Student: The target is the Fe-S cluster assembly iron-binding protein IscA from Pseudonocardiaceae: MLALTDAAADAITALTTQEGQQDNGGLRFSVQEDEQSGAALALTLAEQPESGDEVVKAEDGARVFLEAQAAELLSDKVLDVQPDDEGQLNFAIRDQD

The starting minibinder is: SLKYFKEALEKGIEFDEELLRIAGGKVIIRFYEDEKAYLELFVKGFRFSRVVDINDKKAIREVRRELRKLARKLKKELQ

Predicted starting complex, target first:
Amino acid sequence: MLALTDAAADAITALTTQEGQQDNGGLRFSVQEDEQSGAALALTLAEQPESGDEVVKAEDGARVFLEAQAAELLSDKVLDVQPDDEGQLNFAIRDQD
Amino acid sequence: SLKYFKEALEKGIEFDEELLRIAGGKVIIRFYEDEKAYLELFVKGFRFSRVVDINDKKAIREVRRELRKLARKLKKELQ
């Protein structure tokens, strides 16, 4: 199951609150695989999970929604957040090690 | 094709938070065999895209900055 750092949970809460989606919204991950186009990772701010999504919920109420293939591929990863040198938050997916 | 996605995951994948907001919440990264990534950003039905070496952190940062600038300009013009 994808792990969330405290920083990632805080960033997701901030994003959903700024977009007015704090009650049910979250950050949604999906993967599309196509022989001709390759694999694509898509991130969306979603108002609610799609049917069949895995829901990862942090103690502060932050939510991540994982489409079935994304849930499998990210099951051993960590979602983290780091600010860049301009103060912009960057979500990072990395190994738990 | 999934092989290259898994290799990118091992090296780390980053997403710009502001691009998520500007794009109406949609950012896509596509991975293919020469370790290039195709970054797509959708804003109000418009698609912006760039190809970047996933191993070149400076190039990735510059492309993300360029996409933010383009997306902010479009958002302002549509207000």
């Amino acid at each position: 199951m994808l792990a969330l750092t405290d920083a990632a949970a805080d960033a997701i809460t901030a994003l959903t609150t700024q977009e007015g989606q704090q009650d049910n919204g979250g950050l949604r991950f999906s993967v599309q695989e196509d022989e001709q186009s390759g694999a694509a990772l898509a991130l969306t701010l979603a108002e609610q999970p799609e049917s069949g999504d895995e829901v990862v919920k942090a103690e502060d109420g932050a939510r991540v929604f994982l489409e079935a293939q994304a849930a499998e591929l990210l099951s051993d990863k960590v979602l983290d957040v780091q600010p860049d040198d301009e103060g912009q938050l960057n979500f990072a997916i990395r190994d738990q090690d | 094709s999934l092989k290259y996605f898994k290799e990118a995951l091992e090296k780390g994948i980053e997403f710009d938070e502001e691009l998520l907001r500007i794009a109406g919440g949609k950012v896509i990264i596509r991975f293919y065999e020469d370790e290039k990534a195709y970054l797509e950003l959708f804003v109000k039905g418009f698609r912006f895209s760039r190809v970047v070496d996933i191993n070149d952190k400076k190039a990735i940062r510059e492309v993300r900055r360029e996409l933010r600038k383009l997306a902010r300009k479009l958002k302002k013009e549509l207000q």

All structures and binding effects discussed here are computed, not measured.

In the binder's second helix, Glu17 lies against target Leu15, Leu89 and Phe91, with a backbone hydrogen bond to Leu89. If the binder carried E17I, would its predicted binding get stronger?

Tutor: Yes, it is predicted to get stronger, and this variant becomes the baseline. Ile17 keeps those contacts and adds target Val81 and Asn90, while binder Asp16 gains a backbone hydrogen bond to Asn90. Removing a charge from this largely nonpolar patch probably helps.

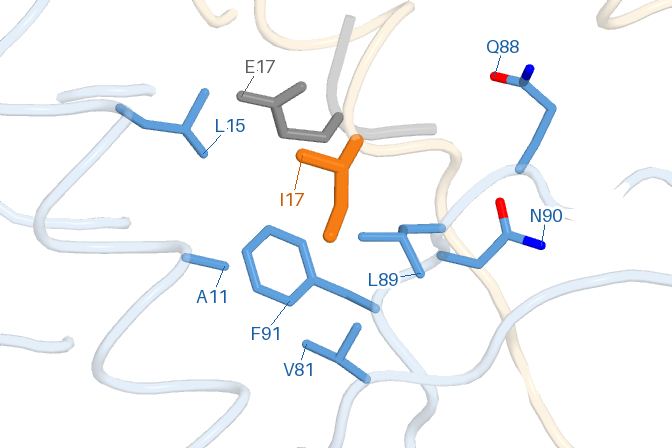
E17I, with the old side chain gray, the new one orange, and target residues including Leu15, Val81, Leu89 and Phe91 blue. These views use one predicted model apiece and draw its polar contacts as dashes; the text counts only contacts that most of the models share.

Student: Binder Phe15, in the first strand, touches target Leu41 and Leu43 and pairs its backbone with Phe91. Would you estimate that F15K improves, impairs or maintains binding?

Tutor: It likely impairs binding severely, so Phe15 stays. The variant has no reliably predicted placement on the target. Lysine's charge is presumably a poor replacement for an aromatic ring among leucines.

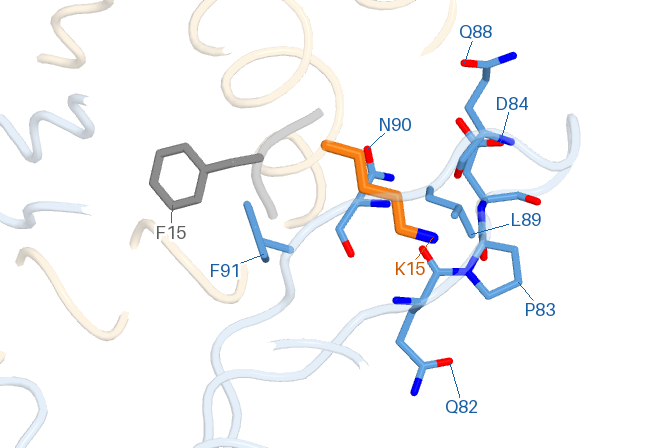
F15K, laid onto the baseline's pose, near target Leu89, Asn90 and Phe91.

Student: Arg21, in the binder's second helix, contacts target Leu15 and hydrogen-bonds to Gln18. Gain, loss or no change from R21S?

Tutor: Essentially no predicted change, and the baseline stands. Serine only grazes target Leu15, Gln18 and Glu19, which suggests that arginine's interactions here contribute little overall.

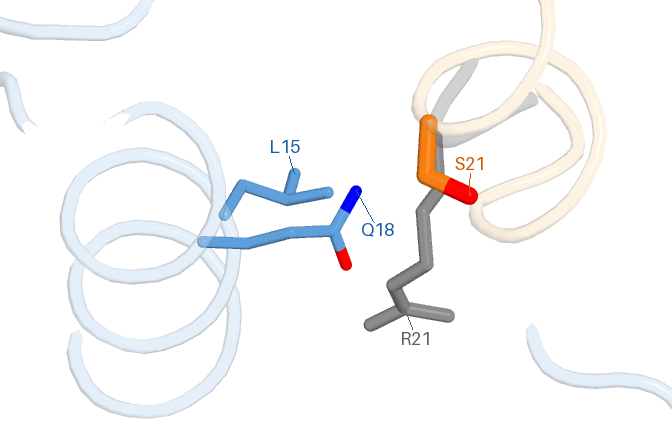
R21S beside target Leu15 and Gln18.

Student: Leu2, in the binder's first helix, rests against target Glu33, Gln69 and Leu73. With L2D, would modelled binding get stronger?

Tutor: No, it is predicted to weaken, so Leu2 is kept. Aspartate makes no lasting contact with the target. It offers less nonpolar surface, and target Glu33 may repel it.

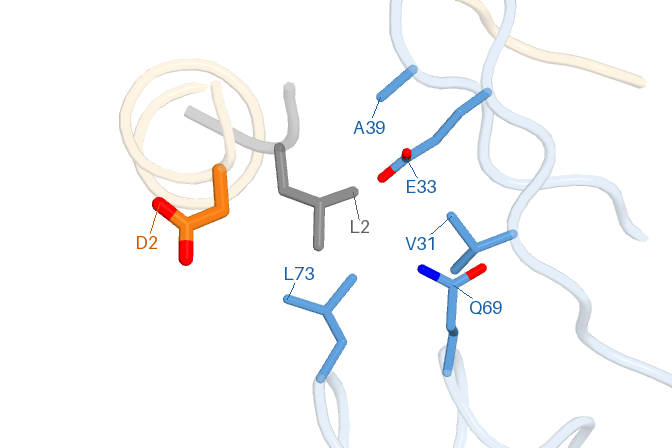
L2D with target Glu33, Gln69 and Leu73.

Student: Binder Ile29, in the second strand, pairs its backbone with target Leu41. Is I29T expected to improve, impair or maintain binding?

Tutor: It likely impairs binding and is dropped. The backbone bond survives, but contacts vanish between binder Phe5 and target Val31, binder Leu9 and target Leu74, and binder Ile13 and target Leu41. The smaller, polar threonine may give less support to the binder's surrounding side chains.

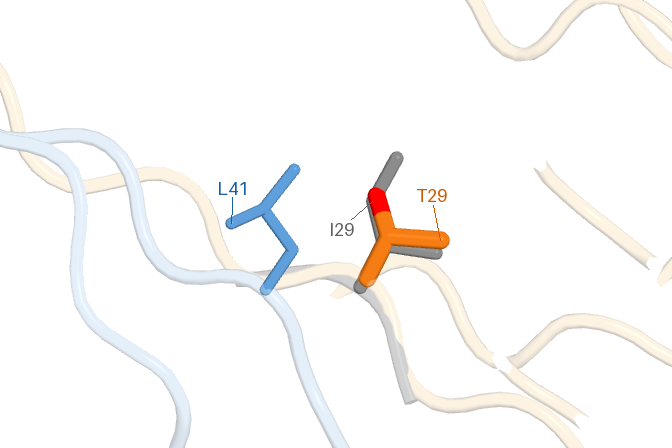
I29T next to target Leu41.

Student: Its neighbor in the binder, Ile28, touches target Ala42. Gain, loss or no change from I28V?

Tutor: A predicted gain, so Val28 joins Ile17 in the baseline. Valine still touches target Ala42 and keeps the branched shape that suits a strand. The contacts don't explain why it does better.

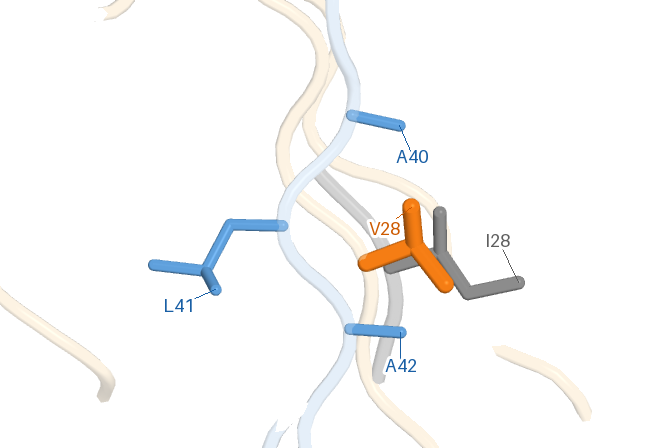
I28V alongside target Ala40, Leu41 and Ala42.

Student: Binder Ile17 contacts target Leu15, Val81, Leu89, Asn90 and Phe91. If the binder carried I17G, would its predicted binding get stronger?

Tutor: Yes, it is computed to strengthen, and the baseline now carries Gly17 and Val28. Glycine retains only the backbone bond to target Leu89. Binder Phe15 gains target Leu27 and Phe29, though both it and binder Ile13 lose target Leu41. Binder Glu14 now hydrogen-bonds to target Asn90, while binder Asp16 no longer does.

Removing the side chain may let Phe15 settle more snugly. Since both isoleucine and glycine improve on glutamate, shedding the charge seems to matter more than filling the space.

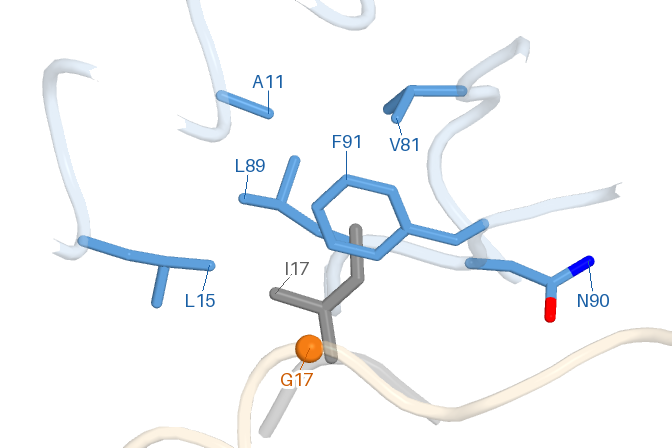
I17G with target Leu15, Val81, Leu89 and Phe91.

Student: Leu70, in the binder's third helix, has no persistent contact with the target. Would you expect L70E to improve, impair or maintain binding?

Tutor: It likely maintains binding, and the substitution is not adopted. Glu70 also stays clear of the target, which probably explains the tolerance, although binder Arg65 loses its close packing against target Glu86.

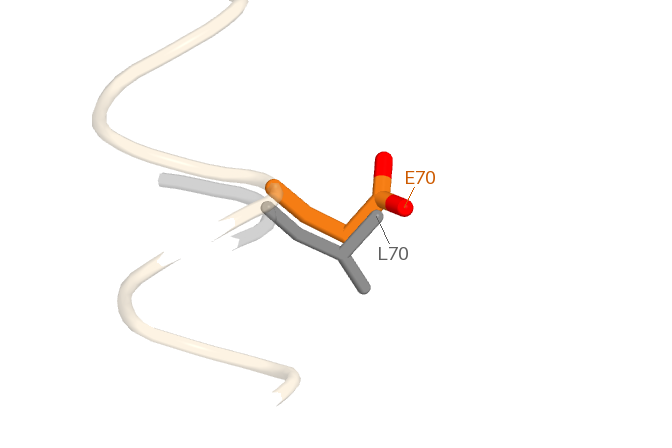
L70E, with no target residue close enough to be drawn.

Student: Glu18, in the binder's second helix, leans on target Gln88. Gain, loss or no change from E18Y?

Tutor: A large predicted loss, so Glu18 stays. Tyrosine still meets Gln88. Farther away, binder Lys6 gains target Leu73, but binder Ser1 loses its backbone hydrogen bond to target Glu33, and binder Leu9 leaves target Ile93. The added bulk or missing charge may shift how the binder sits.

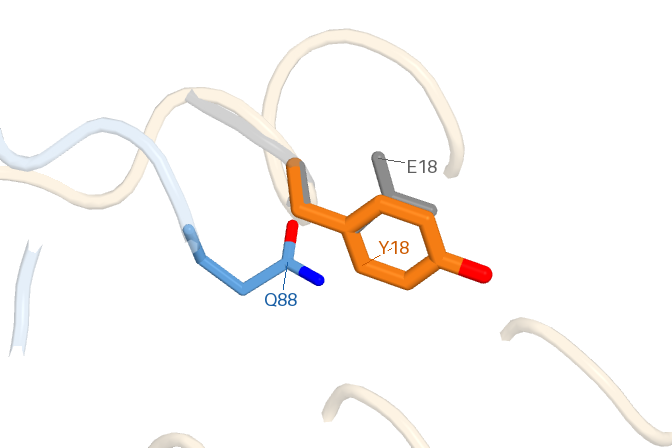
E18Y beside target Gln88.

Student: Arg65, in the binder's third helix, lies against target Glu86 and forms a salt bridge with it. Would R65N strengthen the modelled binding?

Tutor: No, it is predicted to weaken greatly, and Arg65 is retained. Asparagine only brushes Glu86, and a new backbone hydrogen bond from binder Leu2 to target Glu33 does not compensate. A short, neutral side chain probably lacks the reach and charge this acidic loop favors.

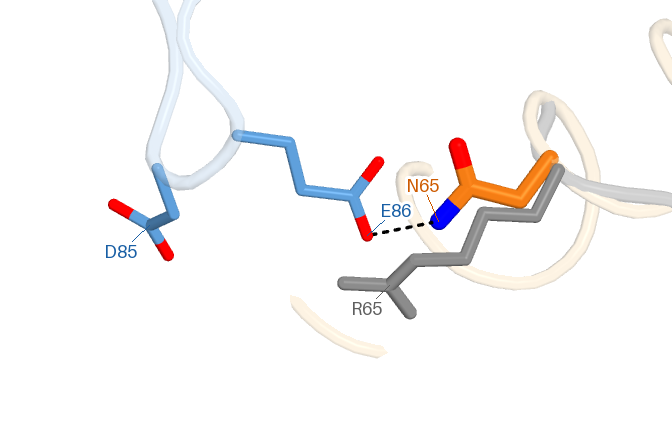
R65N near target Asp85 and Glu86.

Student: Returning to binder Glu18 and its contact with target Gln88, do you estimate that E18L improves, impairs or maintains binding?

Tutor: It likely impairs binding sharply, leaving the baseline unchanged. Leucine hardly reaches Gln88. Binder Leu2 gains a backbone bond to target Glu33, but binder Leu9 and Arg65 lose their packing against target Ile93 and Glu86, respectively. With both tyrosine and leucine faring badly, glutamate's charge or polarity may be what counts, though its contacts don't show how.

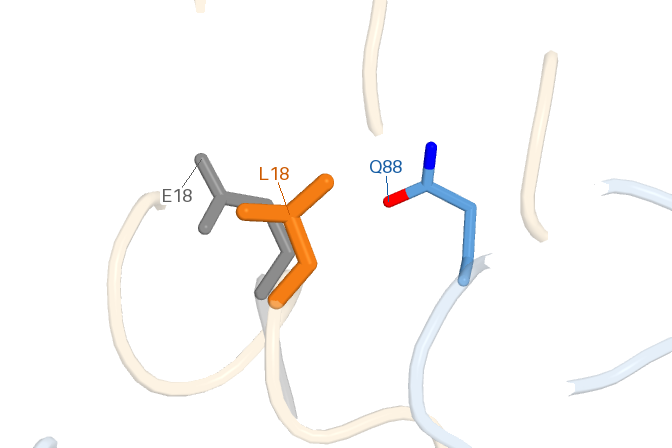
E18L beside target Gln88.

Student: Binder Arg68, in the third helix, forms salt bridges with target Asp84 and Glu86 and touches Gln88. Gain, loss or no change from R68Y?

Tutor: A large loss is predicted, so Arg68 remains. Tyrosine finds no stable partner on the target. Binder Arg64 takes over the salt bridges, but binder Leu9 loses target Lys77 and Ile93, and binder Phe15 loses target Leu27. Holding the acidic residues from a different helical turn may pull the binder out of position.

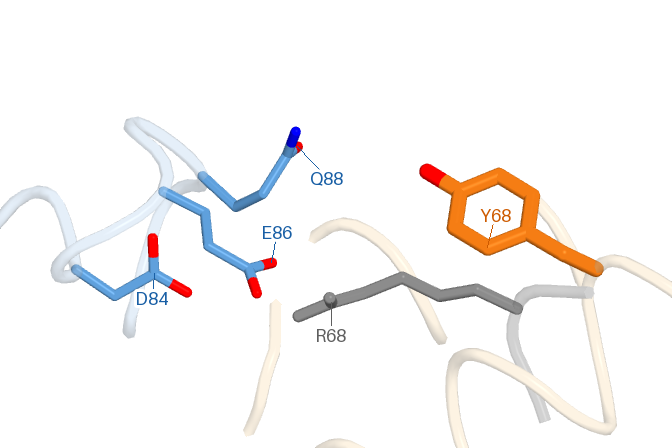
R68Y with target Asp84, Glu86 and Gln88.

Student: In the current baseline, binder Ile29 touches target Leu43 as well as pairing with Leu41. If the binder carried I29V, would predicted binding get stronger?

Tutor: No, it is expected to become much weaker, and Ile29 is kept. Valine preserves the backbone bond but loses Leu43. Binder Phe15 trades target Leu27 and Phe29 for Leu41, and binder Leu9 loses target Ile93. New backbone bonds from binder Glu18 and Arg21 do not rescue it. As with threonine, the shorter side chain may leave the hydrophobic interface undersupported.

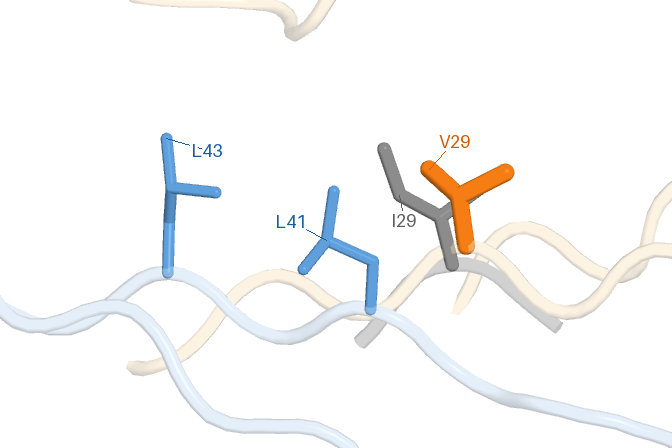
I29V near target Leu41 and Leu43.

Student: Farther along that strand, binder Phe31 shares a backbone hydrogen bond with target Ala39. Should F31H be expected to improve, impair or maintain binding?

Tutor: It likely impairs binding greatly and is set aside. The backbone bond holds, but binder Leu2, Phe5 and Leu9 lose target Glu33, Val31 and Leu74, respectively, while other contacts appear, such as binder Phe5 with target Ala40. Phenylalanine may brace the binder's first helix better than the smaller, more polar histidine.

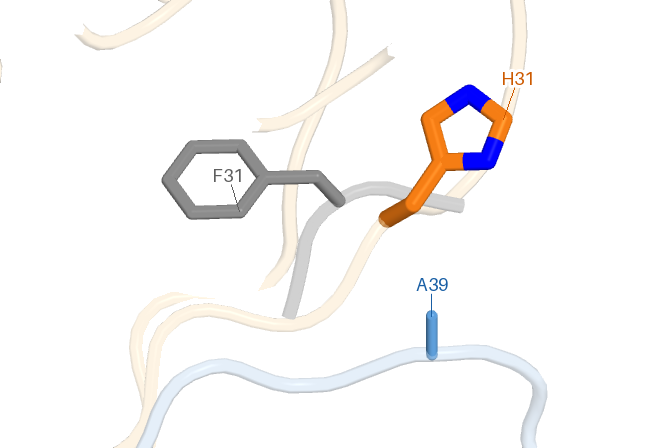
F31H next to target Ala39.

Student: Binder Phe15 now nestles among target Leu27, Phe29, Leu43, Leu79, Phe91 and Ile93. Gain, loss or no change from F15W?

Tutor: A large predicted loss, so Phe15 stays. The modelled complex is too uncertain for its contacts to be read. Tryptophan may be too big for the pocket, which, together with the lysine result, suggests that both size and nonpolar character matter.

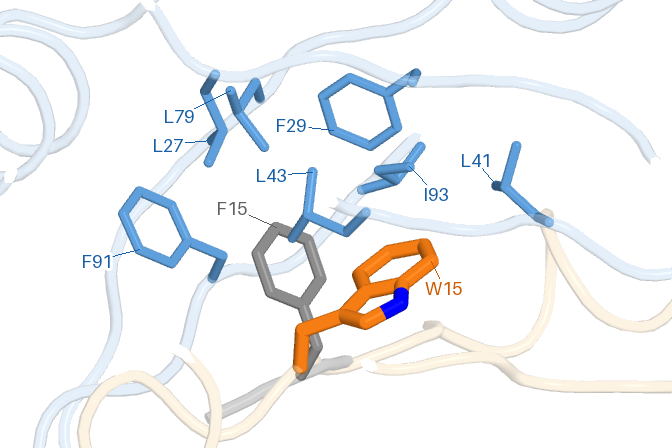
F15W with target Leu27, Phe29, Leu43, Leu79, Phe91 and Ile93.

Student: Back at binder Phe31, with its backbone bond to target Ala39, would F31K make predicted binding stronger?

Tutor: No, it is predicted to be far weaker, and Phe31 is retained. Lysine loses that bond and only skims Ala39. Binder Ser1 and Leu2 let go of target Glu33, and binder Phe5 exchanges target Val31 for Ala40, among other shifts. Like histidine, lysine seems to unsettle the first helix by replacing a nonpolar ring.

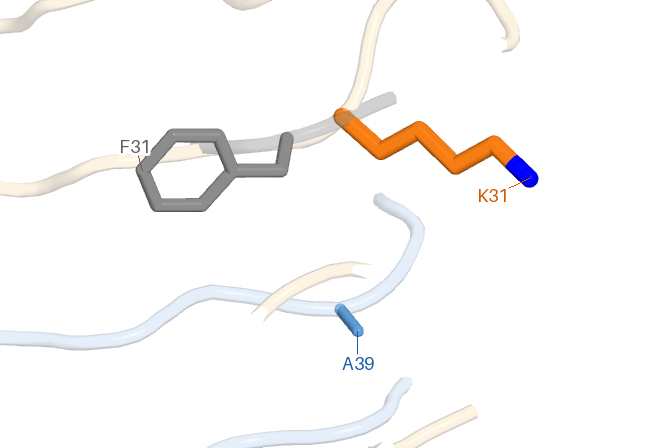
F31K next to target Ala39.

Student: Which design comes out best overall?

Tutor: The one carrying E17G and I28V relative to the start. It is predicted to bind far better than the starting design, and its interface is modelled with confidence. Its sequence is: SLKYFKEALEKGIEFDGELLRIAGGKVVIRFYEDEKAYLELFVKGFRFSRVVDINDKKAIREVRRELRKLARKLKKELQ

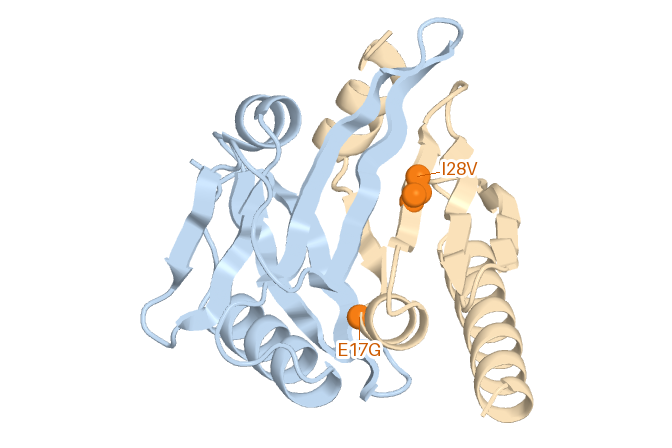
The whole final complex, with the target pale blue, the binder pale orange, and the substitutions E17G and I28V as orange spheres.

Student: What does this target want from a binder?

Tutor: The predictions favor backbone pairing along the target's strands: binder Ile13, Phe15 and Gly17 with target Ile93, Phe91 and Leu89, and binder Val27, Ile29 and Phe31 with target Leu43, Leu41 and Ala39. Binder Phe15 fills a hydrophobic pocket, while Leu2, Phe5 and Leu9 of the first helix cover target residues including Val31, Leu73 and Leu74. Long, positive side chains at binder positions 65 and 68 engage the acidic stretch around target Glu86.

Within the binder, the predictions prefer glycine at 17, glutamate at 18, valine at 28, isoleucine at 29 and phenylalanine at 31, so side chains can matter even where the contact is mainly through the backbone. Positions 21 and 70 tolerate the substitutions tried. The predictions disfavor charge or extra bulk at 15, acidic residues at 2 and 17, hydrophobic replacements at 18, smaller side chains at 29, polar ones at 31, and giving up the arginine at 65 or 68.